The site on 4a-hydroxytetrahydrobiopterin dehydratase poses a mixed chemical problem. A short helix presents alanines, a proline and a leucine, a loop leads from it into a strand, and aspartates flank this modest nonpolar patch. A binder has to cover the patch while finding partners for any carboxylates and backbone groups it takes away from water. All the structures here are models, so every effect on binding is a prediction and not a measurement.

Target sequence: MRNAATGSTKRSIRAETAAGTTATSGDEHVALHEKRCVPCEGGVPPLTADEQAPLLAELNDDWNVVSDHHLERTWGFDDFAAAIEFVNAAGAVCEEQFHHADFDFGWGRAKVTIWTHKIDGLTESDFVLAAKLDQI

Starting design, a 92-residue minibinder: GKKSSAEKAAEYRKEIDELRKELAERAKAAGYTGDDWEKYKKAFTNLMLRILRALYRLSKGKVDINIDEVFRFNEKTNTFEFDESKVKYKAQ

The binder faces the site with its second helix and a later loop. Each variant carries mutations in the binder and is compared with the baseline, the best design up to that point.

## Variant 1: positions 56 and 66

Tyr56→Arg with Asn66→Leu scores far below the starting design. The binder's Tyr56 rests against target Pro54 and Ala57, while its loop residue Asn66 only grazes target Asp50. The variant cannot be placed reliably on the target. Replacing a flat ring with a flexible cation may suit that nonpolar surface poorly, though the leucine could also contribute.

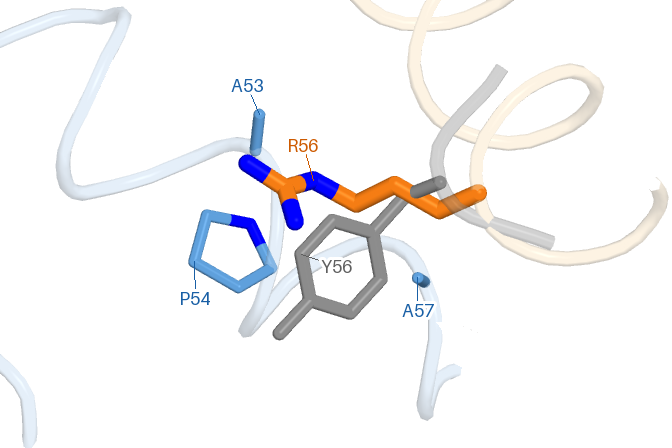
Tyr56→Arg beside target Ala53, Pro54 and Ala57, with the old side chain gray, the new one orange and target residues blue. Only one of the repeated predictions is pictured each time, with dashes for its possible hydrogen bonds; the discussion ignores those that don't recur across predictions.

## Variant 2: positions 42 and 67

Lys42→His with Ile67→His outperforms the starting design in silico. In the binder's loop, Ile67 lies against target Asp50 and hydrogen-bonds to it through its backbone. His67 keeps both interactions, adds a side-chain hydrogen bond to Asp50 and reaches target Ala49, so a polar ring plausibly suits this acidic spot better than a hydrocarbon.

Binder His42, like the lysine before it, stays peripheral, brushing target Ser67 and now Asp68. Binder Thr45 gains a hydrogen bond to the target's Asp68 backbone, while binder Arg57 loses one to the target's Leu59 backbone. The histidines share the credit, and both enter the baseline.

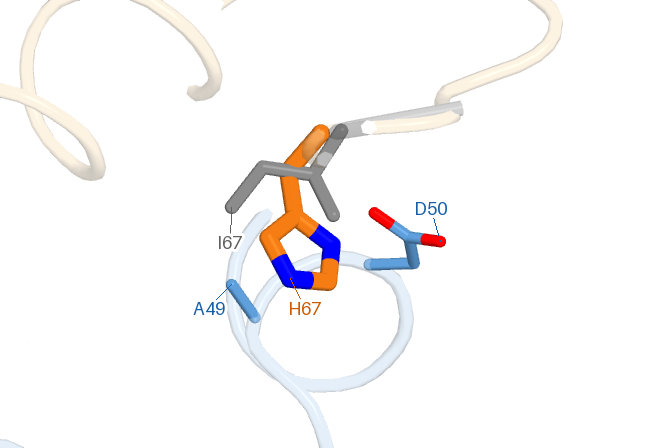
Ile67→His beside target Ala49 and Asp50.

## Variant 3: positions 45 and 46

Thr45→Pro with Asn46→Gln is strongly disfavored by the calculation. Binder Thr45 sits against target Val65 and Asp68, but proline makes no lasting contact and probably strains the helix. Gln46 retains the asparagine's hydrogen bond to the target's Val65 backbone while losing hold of target Asn64. The binder shifts, giving up the salt bridge from its Arg53 to target Asp61 and the side-chain bond from its His67 to target Asp50.

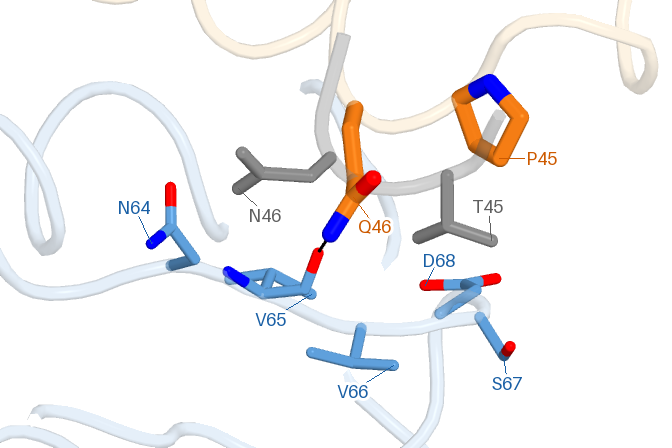
Asn46→Gln and Thr45→Pro along the target segment from Asn64 to Asp68.

## Variant 4: positions 57 and 67

Arg57→Lys with His67→Ile is a much poorer predicted binder than the baseline. Lysine preserves the salt bridge to target Asp61 but loses arginine's hydrogen bond to the target's Ala57 backbone, perhaps because an amine cannot span as many acceptors as a guanidinium. Restoring isoleucine forfeits the side-chain bond to target Asp50 and the contact with target Ala49. The binder also moves, so the cost cannot be assigned to either mutation.

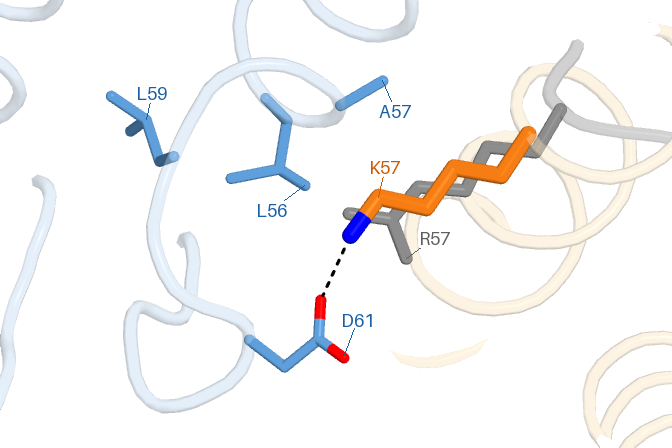
Arg57→Lys near target Leu56, Ala57, Leu59 and Asp61.

## Variant 5: positions 45 and 52

Thr45→Pro with Leu52→Ala is predicted to be severely damaging. Binder Thr45 normally hydrogen-bonds to the target's Asp68 backbone, and binder Leu52 covers target Ala53; with both replaced, no dependable arrangement emerges. Proline lacks the hydroxyl and the amide hydrogen of threonine, and alanine probably leaves a gap. Both proline variants fare badly, though neither tests it alone.

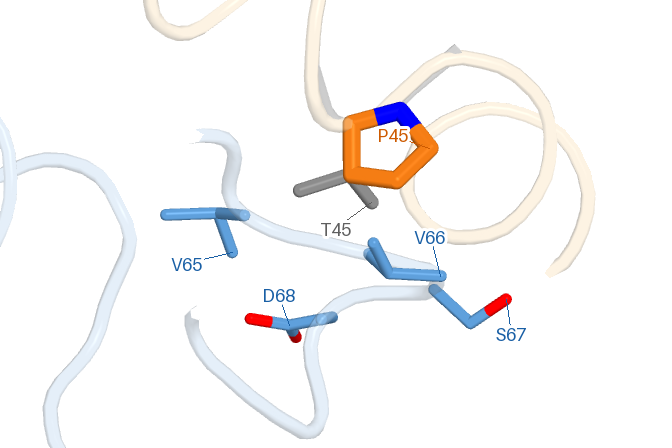
Thr45→Pro near target Val65, Ser67 and Asp68, with the variant laid onto the earlier design's pose.

## Variant 6: positions 42 and 49

His42→Tyr with Leu49→Lys underperforms by a wide margin in silico, and the modeled docking becomes uncertain. Binder His42 merely skims the target, whereas binder Leu49 nestles among target Ala49, Gln52, Ala53 and Val65. Burying a charge in that largely nonpolar hollow is the likelier problem, although the tyrosine cannot be cleared.

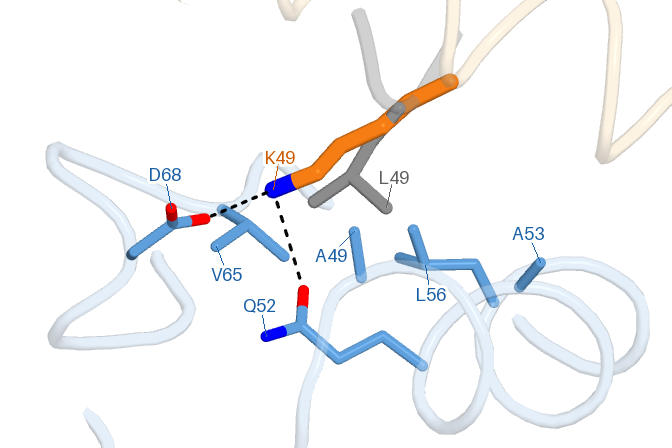
Leu49→Lys among target Ala49, Gln52, Ala53, Leu56 and Val65.

## Variant 7: positions 41 and 52

With Lys41→Ala and Leu52→Lys, the design scores far below the baseline and has no well-defined position on the target. Binder Lys41 has only a glancing contact with target Asp68, though its charge may still help there. Binder Leu52 meets target Ala53, whose methyl group offers nothing to compensate an incoming ammonium group.

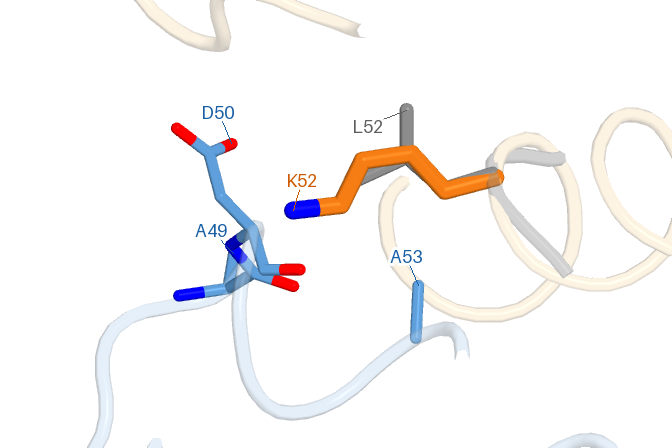
Leu52→Lys near target Ala49, Asp50 and Ala53, with the variant superimposed on the earlier design's pose.

## Variant 8: positions 49 and 56

The calculation heavily disfavors Leu49→Tyr with Tyr56→Leu, yielding no trustworthy complex. In effect the two binder side chains trade places. Tyrosine may be too bulky and rigid for the hollow between target Ala53 and Val65, while leucine may cover target Pro54 less well than a ring. The composition is unchanged, so placement appears to matter.

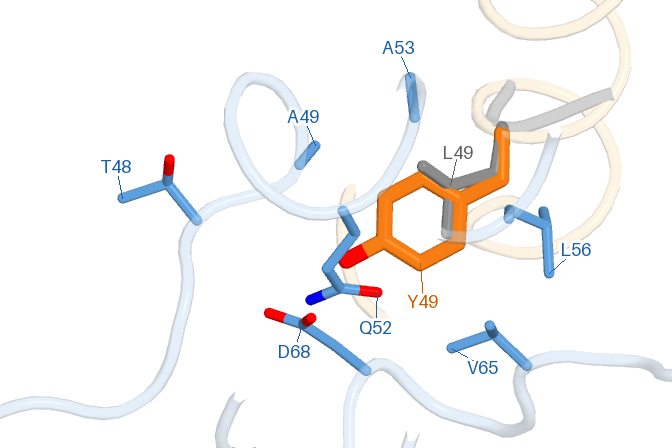
Leu49→Tyr near target Ala49, Gln52, Ala53 and Val65, with the variant laid onto the earlier design's pose.

## Variant 9: positions 46 and 57

Asn46→Arg with Arg57→Met is a far poorer predicted binder, with no settled binding mode. Binder Asn46 hydrogen-bonds to target Asn64 and the Val65 backbone, a spacing that arginine probably overshoots. At the other end of the contact, methionine can replace neither the salt bridge from binder Arg57 to target Asp61 nor its bond to the target's Ala57 backbone.

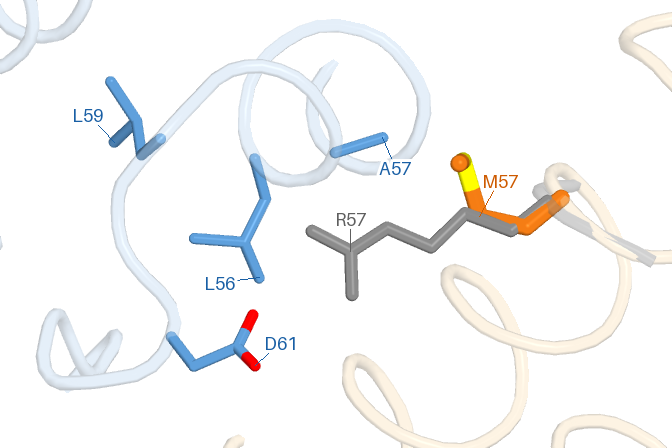
Arg57→Met near target Leu56, Ala57, Leu59 and Asp61.

## Variant 10: positions 53 and 57

Arg53→Glu with Arg57→His falls far below the baseline in the calculation, and the binder's placement is unreliable. Both binder arginines form salt bridges with target Asp61. Glutamate would face that carboxylate with a like charge, and histidine is shorter and mostly neutral, so the pair probably dismantles this electrostatic anchor.

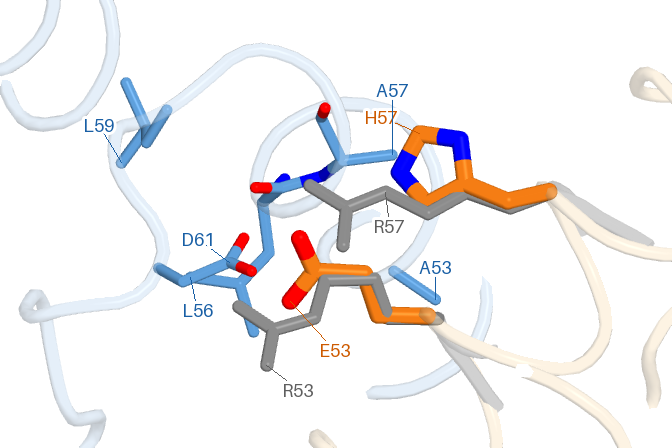
Arg53→Glu and Arg57→His near target Leu56, Ala57 and Asp61, with the variant overlaid on the earlier design's pose.

## Variant 11: positions 41 and 49

Lys41→Tyr with Leu49→Met is predicted to be advantageous. Binder Tyr41 lies against target Asp68, which the lysine hardly reached. Binder Met49 keeps the leucine's contacts with target Ala49, Gln52, Ala53 and Val65 and extends to Leu56, suggesting that an unbranched, flexible chain fills the hollow more completely.

Nearby, binder His42 and Thr45 settle against target Ser67, and binder Asn46 adds a backbone-to-backbone hydrogen bond with target Val65. Either mutation could drive the gain, and both are carried forward in the new baseline.

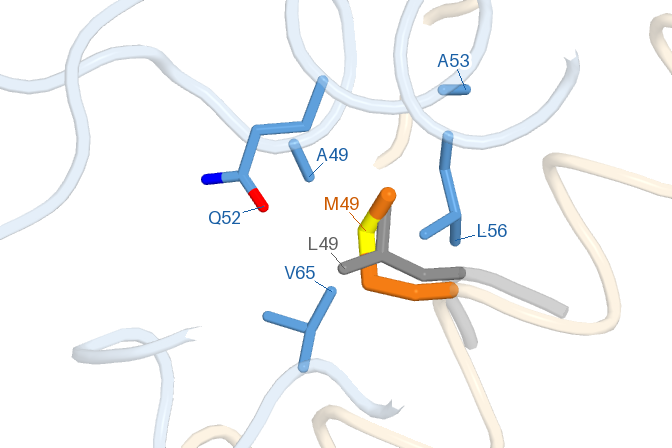
Leu49→Met among target Ala49, Gln52, Ala53, Leu56 and Val65.

## Variant 12: positions 53 and 56

Arg53→Leu with Tyr56→Phe greatly underperforms the new baseline in silico, leaving the docking unresolved. Binder Arg53 lies across target Leu56 and Ala57 and pairs with Asp61; leucine could imitate the nonpolar contact but not the salt bridge. Phenylalanine keeps a ring for target Pro54 and looks the milder change, though the hydroxyl's value is not tested separately.

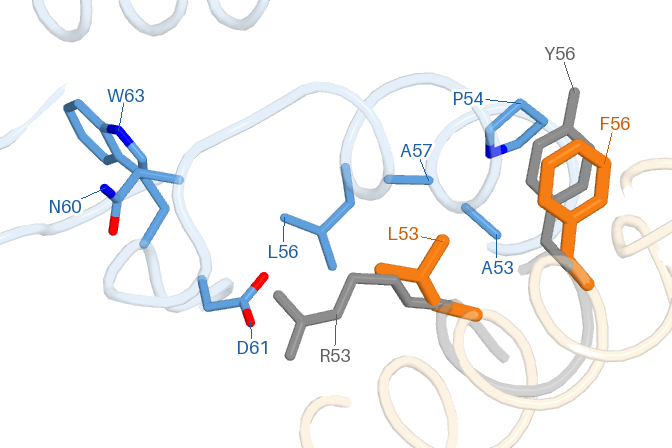
Arg53→Leu and Tyr56→Phe near target Pro54, Leu56, Ala57 and Asp61, with the variant laid onto the earlier design's pose.

## Variant 13: positions 46 and 49

Asn46→Glu with Met49→Ala is predicted to do major damage, and no convincing complex forms in the model. Unlike asparagine, a glutamate side chain cannot donate a hydrogen bond to the target's Val65 backbone, and it brings negative charge to an acidic site. Shrinking binder Met49 would meanwhile vacate the hollow lined by target Ala53, Leu56 and Val65.

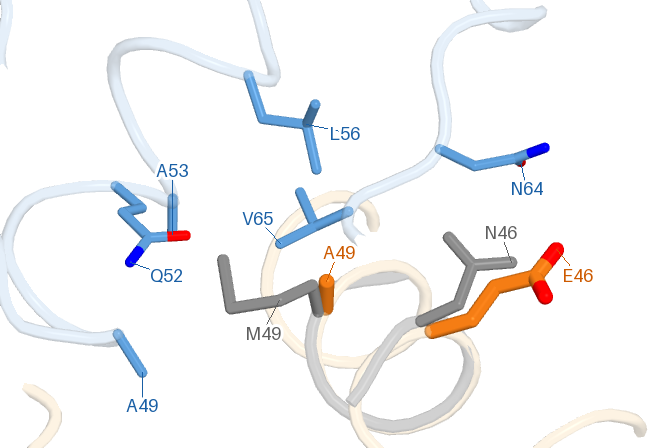
Met49→Ala and Asn46→Glu near target Ala53, Leu56, Asn64 and Val65, with the variant superimposed on the earlier design's pose.

## Variant 14: positions 52 and 67

Leu52→Ala with His67→Phe scores far below the baseline. Binder Leu52, which now rests on target Ala49, gives way to an alanine that only brushes target Ala53. Binder Phe67 touches target Ala49, Asp50 and Ala53 and keeps its backbone bond to Asp50, but cannot make histidine's side-chain bond. The binder shifts, and its Asn46 and Arg50 lose hydrogen bonds to the target backbone at Val65 and Asp61, respectively. The ring's wider reach apparently does not repay these losses.

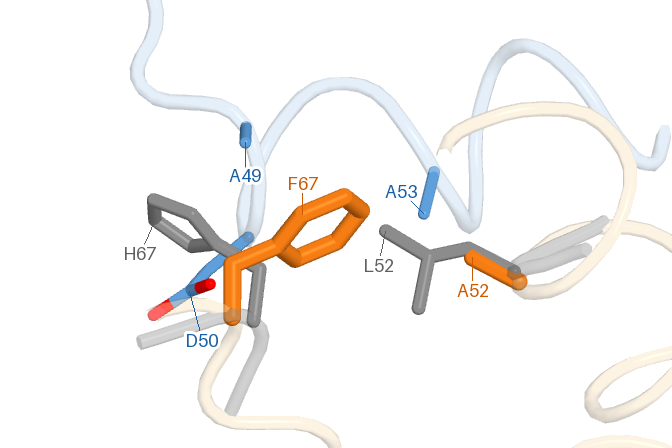
His67→Phe and Leu52→Ala near target Ala49, Asp50 and Ala53, with the old binder laid onto the new pose.

## Variant 15: positions 46 and 49

Asn46→Arg with Met49→Phe is sharply disfavored by the calculation. Binder Arg46 still hydrogen-bonds to target Asn64, but the bonds to target Val65 disappear. Binder Phe49 retains most of methionine's neighbors while losing target Ala53, and binder Thr45 lets go of the target's Asp68 backbone. Despite new hydrogen bonds from binder Tyr41 and Arg53, the larger side chains seem to spoil the close fit along the target's strand.

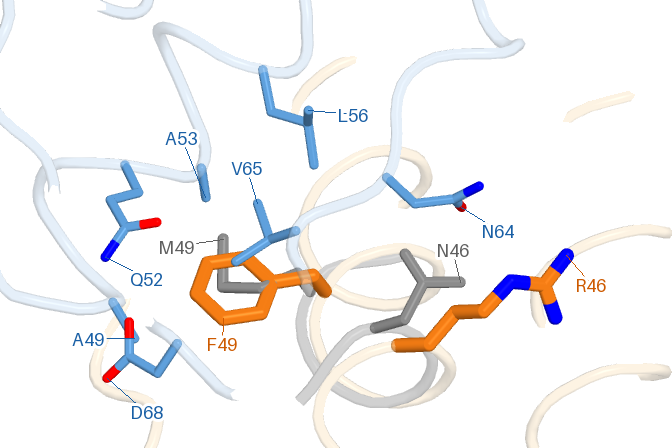
Met49→Phe and Asn46→Arg near target Ala53, Leu56, Asn64 and Val65.

## Variant 16: positions 53 and 65

Arg53→His with Ile65→Val makes a much poorer predicted binder whose position on the target is uncertain. Histidine probably lacks the reach and charge to replace the bridge from binder Arg53 to target Asp61. Valine trims just one carbon from binder Ile65, which leans on target Asp50, so the arginine is the stronger suspect.

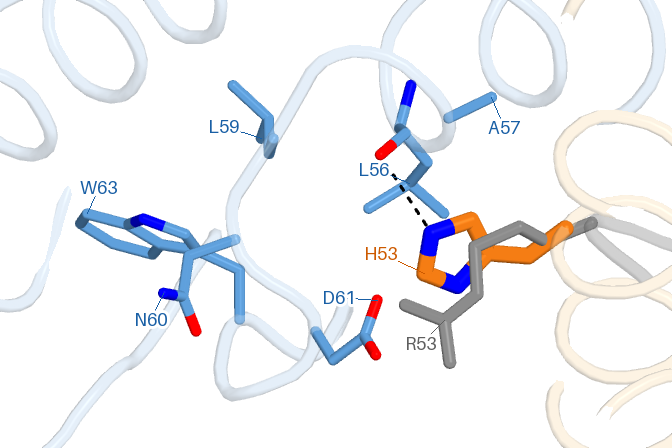
Arg53→His near target Leu56, Ala57, Asp61 and Trp63.

## Variant 17: positions 50 and 65

Arg50→Thr with Ile65→Tyr underperforms badly in silico and cannot be docked with assurance. In the baseline, binder Arg50 hydrogen-bonds to target Asn64 and the Asp61 backbone, which threonine is probably too short to reach. Tyrosine may also crowd the place where binder Ile65 meets target Asp50.

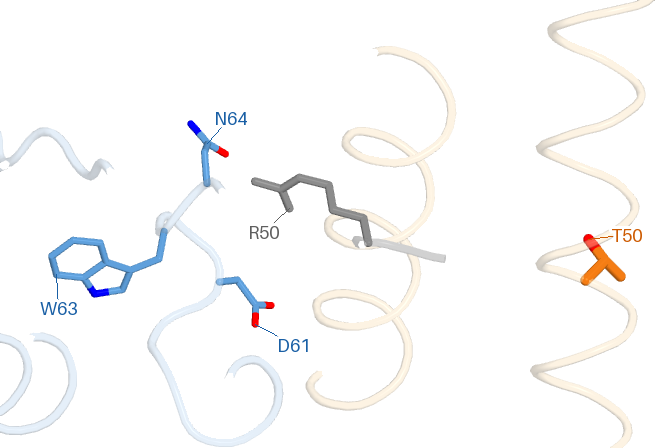
Arg50→Thr near target Asp61, Trp63 and Asn64, with the variant laid onto the earlier design's pose.

## What the target asks of a binder

The best design is variant 11, which carries Lys41→Tyr, Lys42→His, Leu49→Met and Ile67→His. It scores far above the starting design, and its interface is modeled with confidence.

Final sequence: GKKSSAEKAAEYRKEIDELRKELAERAKAAGYTGDDWEKYYHAFTNLMMRILRALYRLSKGKVDINHDEVFRFNEKTNTFEFDESKVKYKAQ

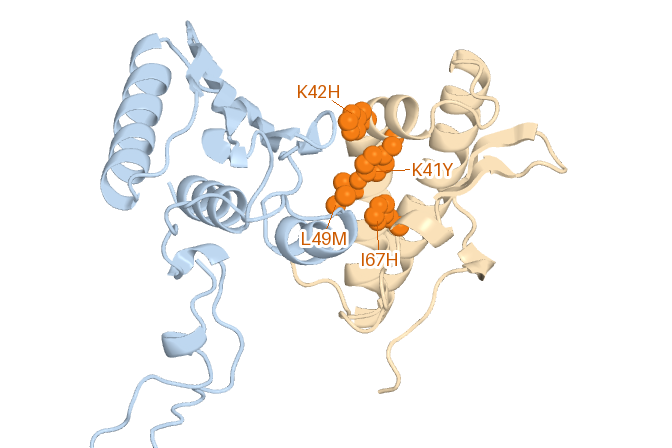
The whole final complex, with the target pale blue, the binder pale orange and side chains that differ from the start shown as orange spheres.

Because the mutations come in pairs, each preference is an inference. The predictions favor a nonpolar center: a flexible methionine at binder position 49 in the hollow between the target's helix and strand, with binder Leu52 and the ring of Tyr56 covering the target's helix.

Around that center, they favor polar side chains of the right length. Binder Arg53 and Arg57 pair with target Asp61, and binder Arg50 bonds to its backbone and to target Asn64. The compact Thr45 and Asn46 of the binder engage the target from Asn64 to Asp68, with binder Tyr41 and His42 covering that edge. In the binder's loop, Ile65 and a hydrogen-bonding His67 hold target Asp50.

The calculations argue against proline at binder position 45, longer side chains at 46, lysine or alanine at 49 and 52, and aromatic rings at 49. They likewise disfavor the variants that give up an interface arginine or Tyr56, or put a purely nonpolar side chain in place of His67.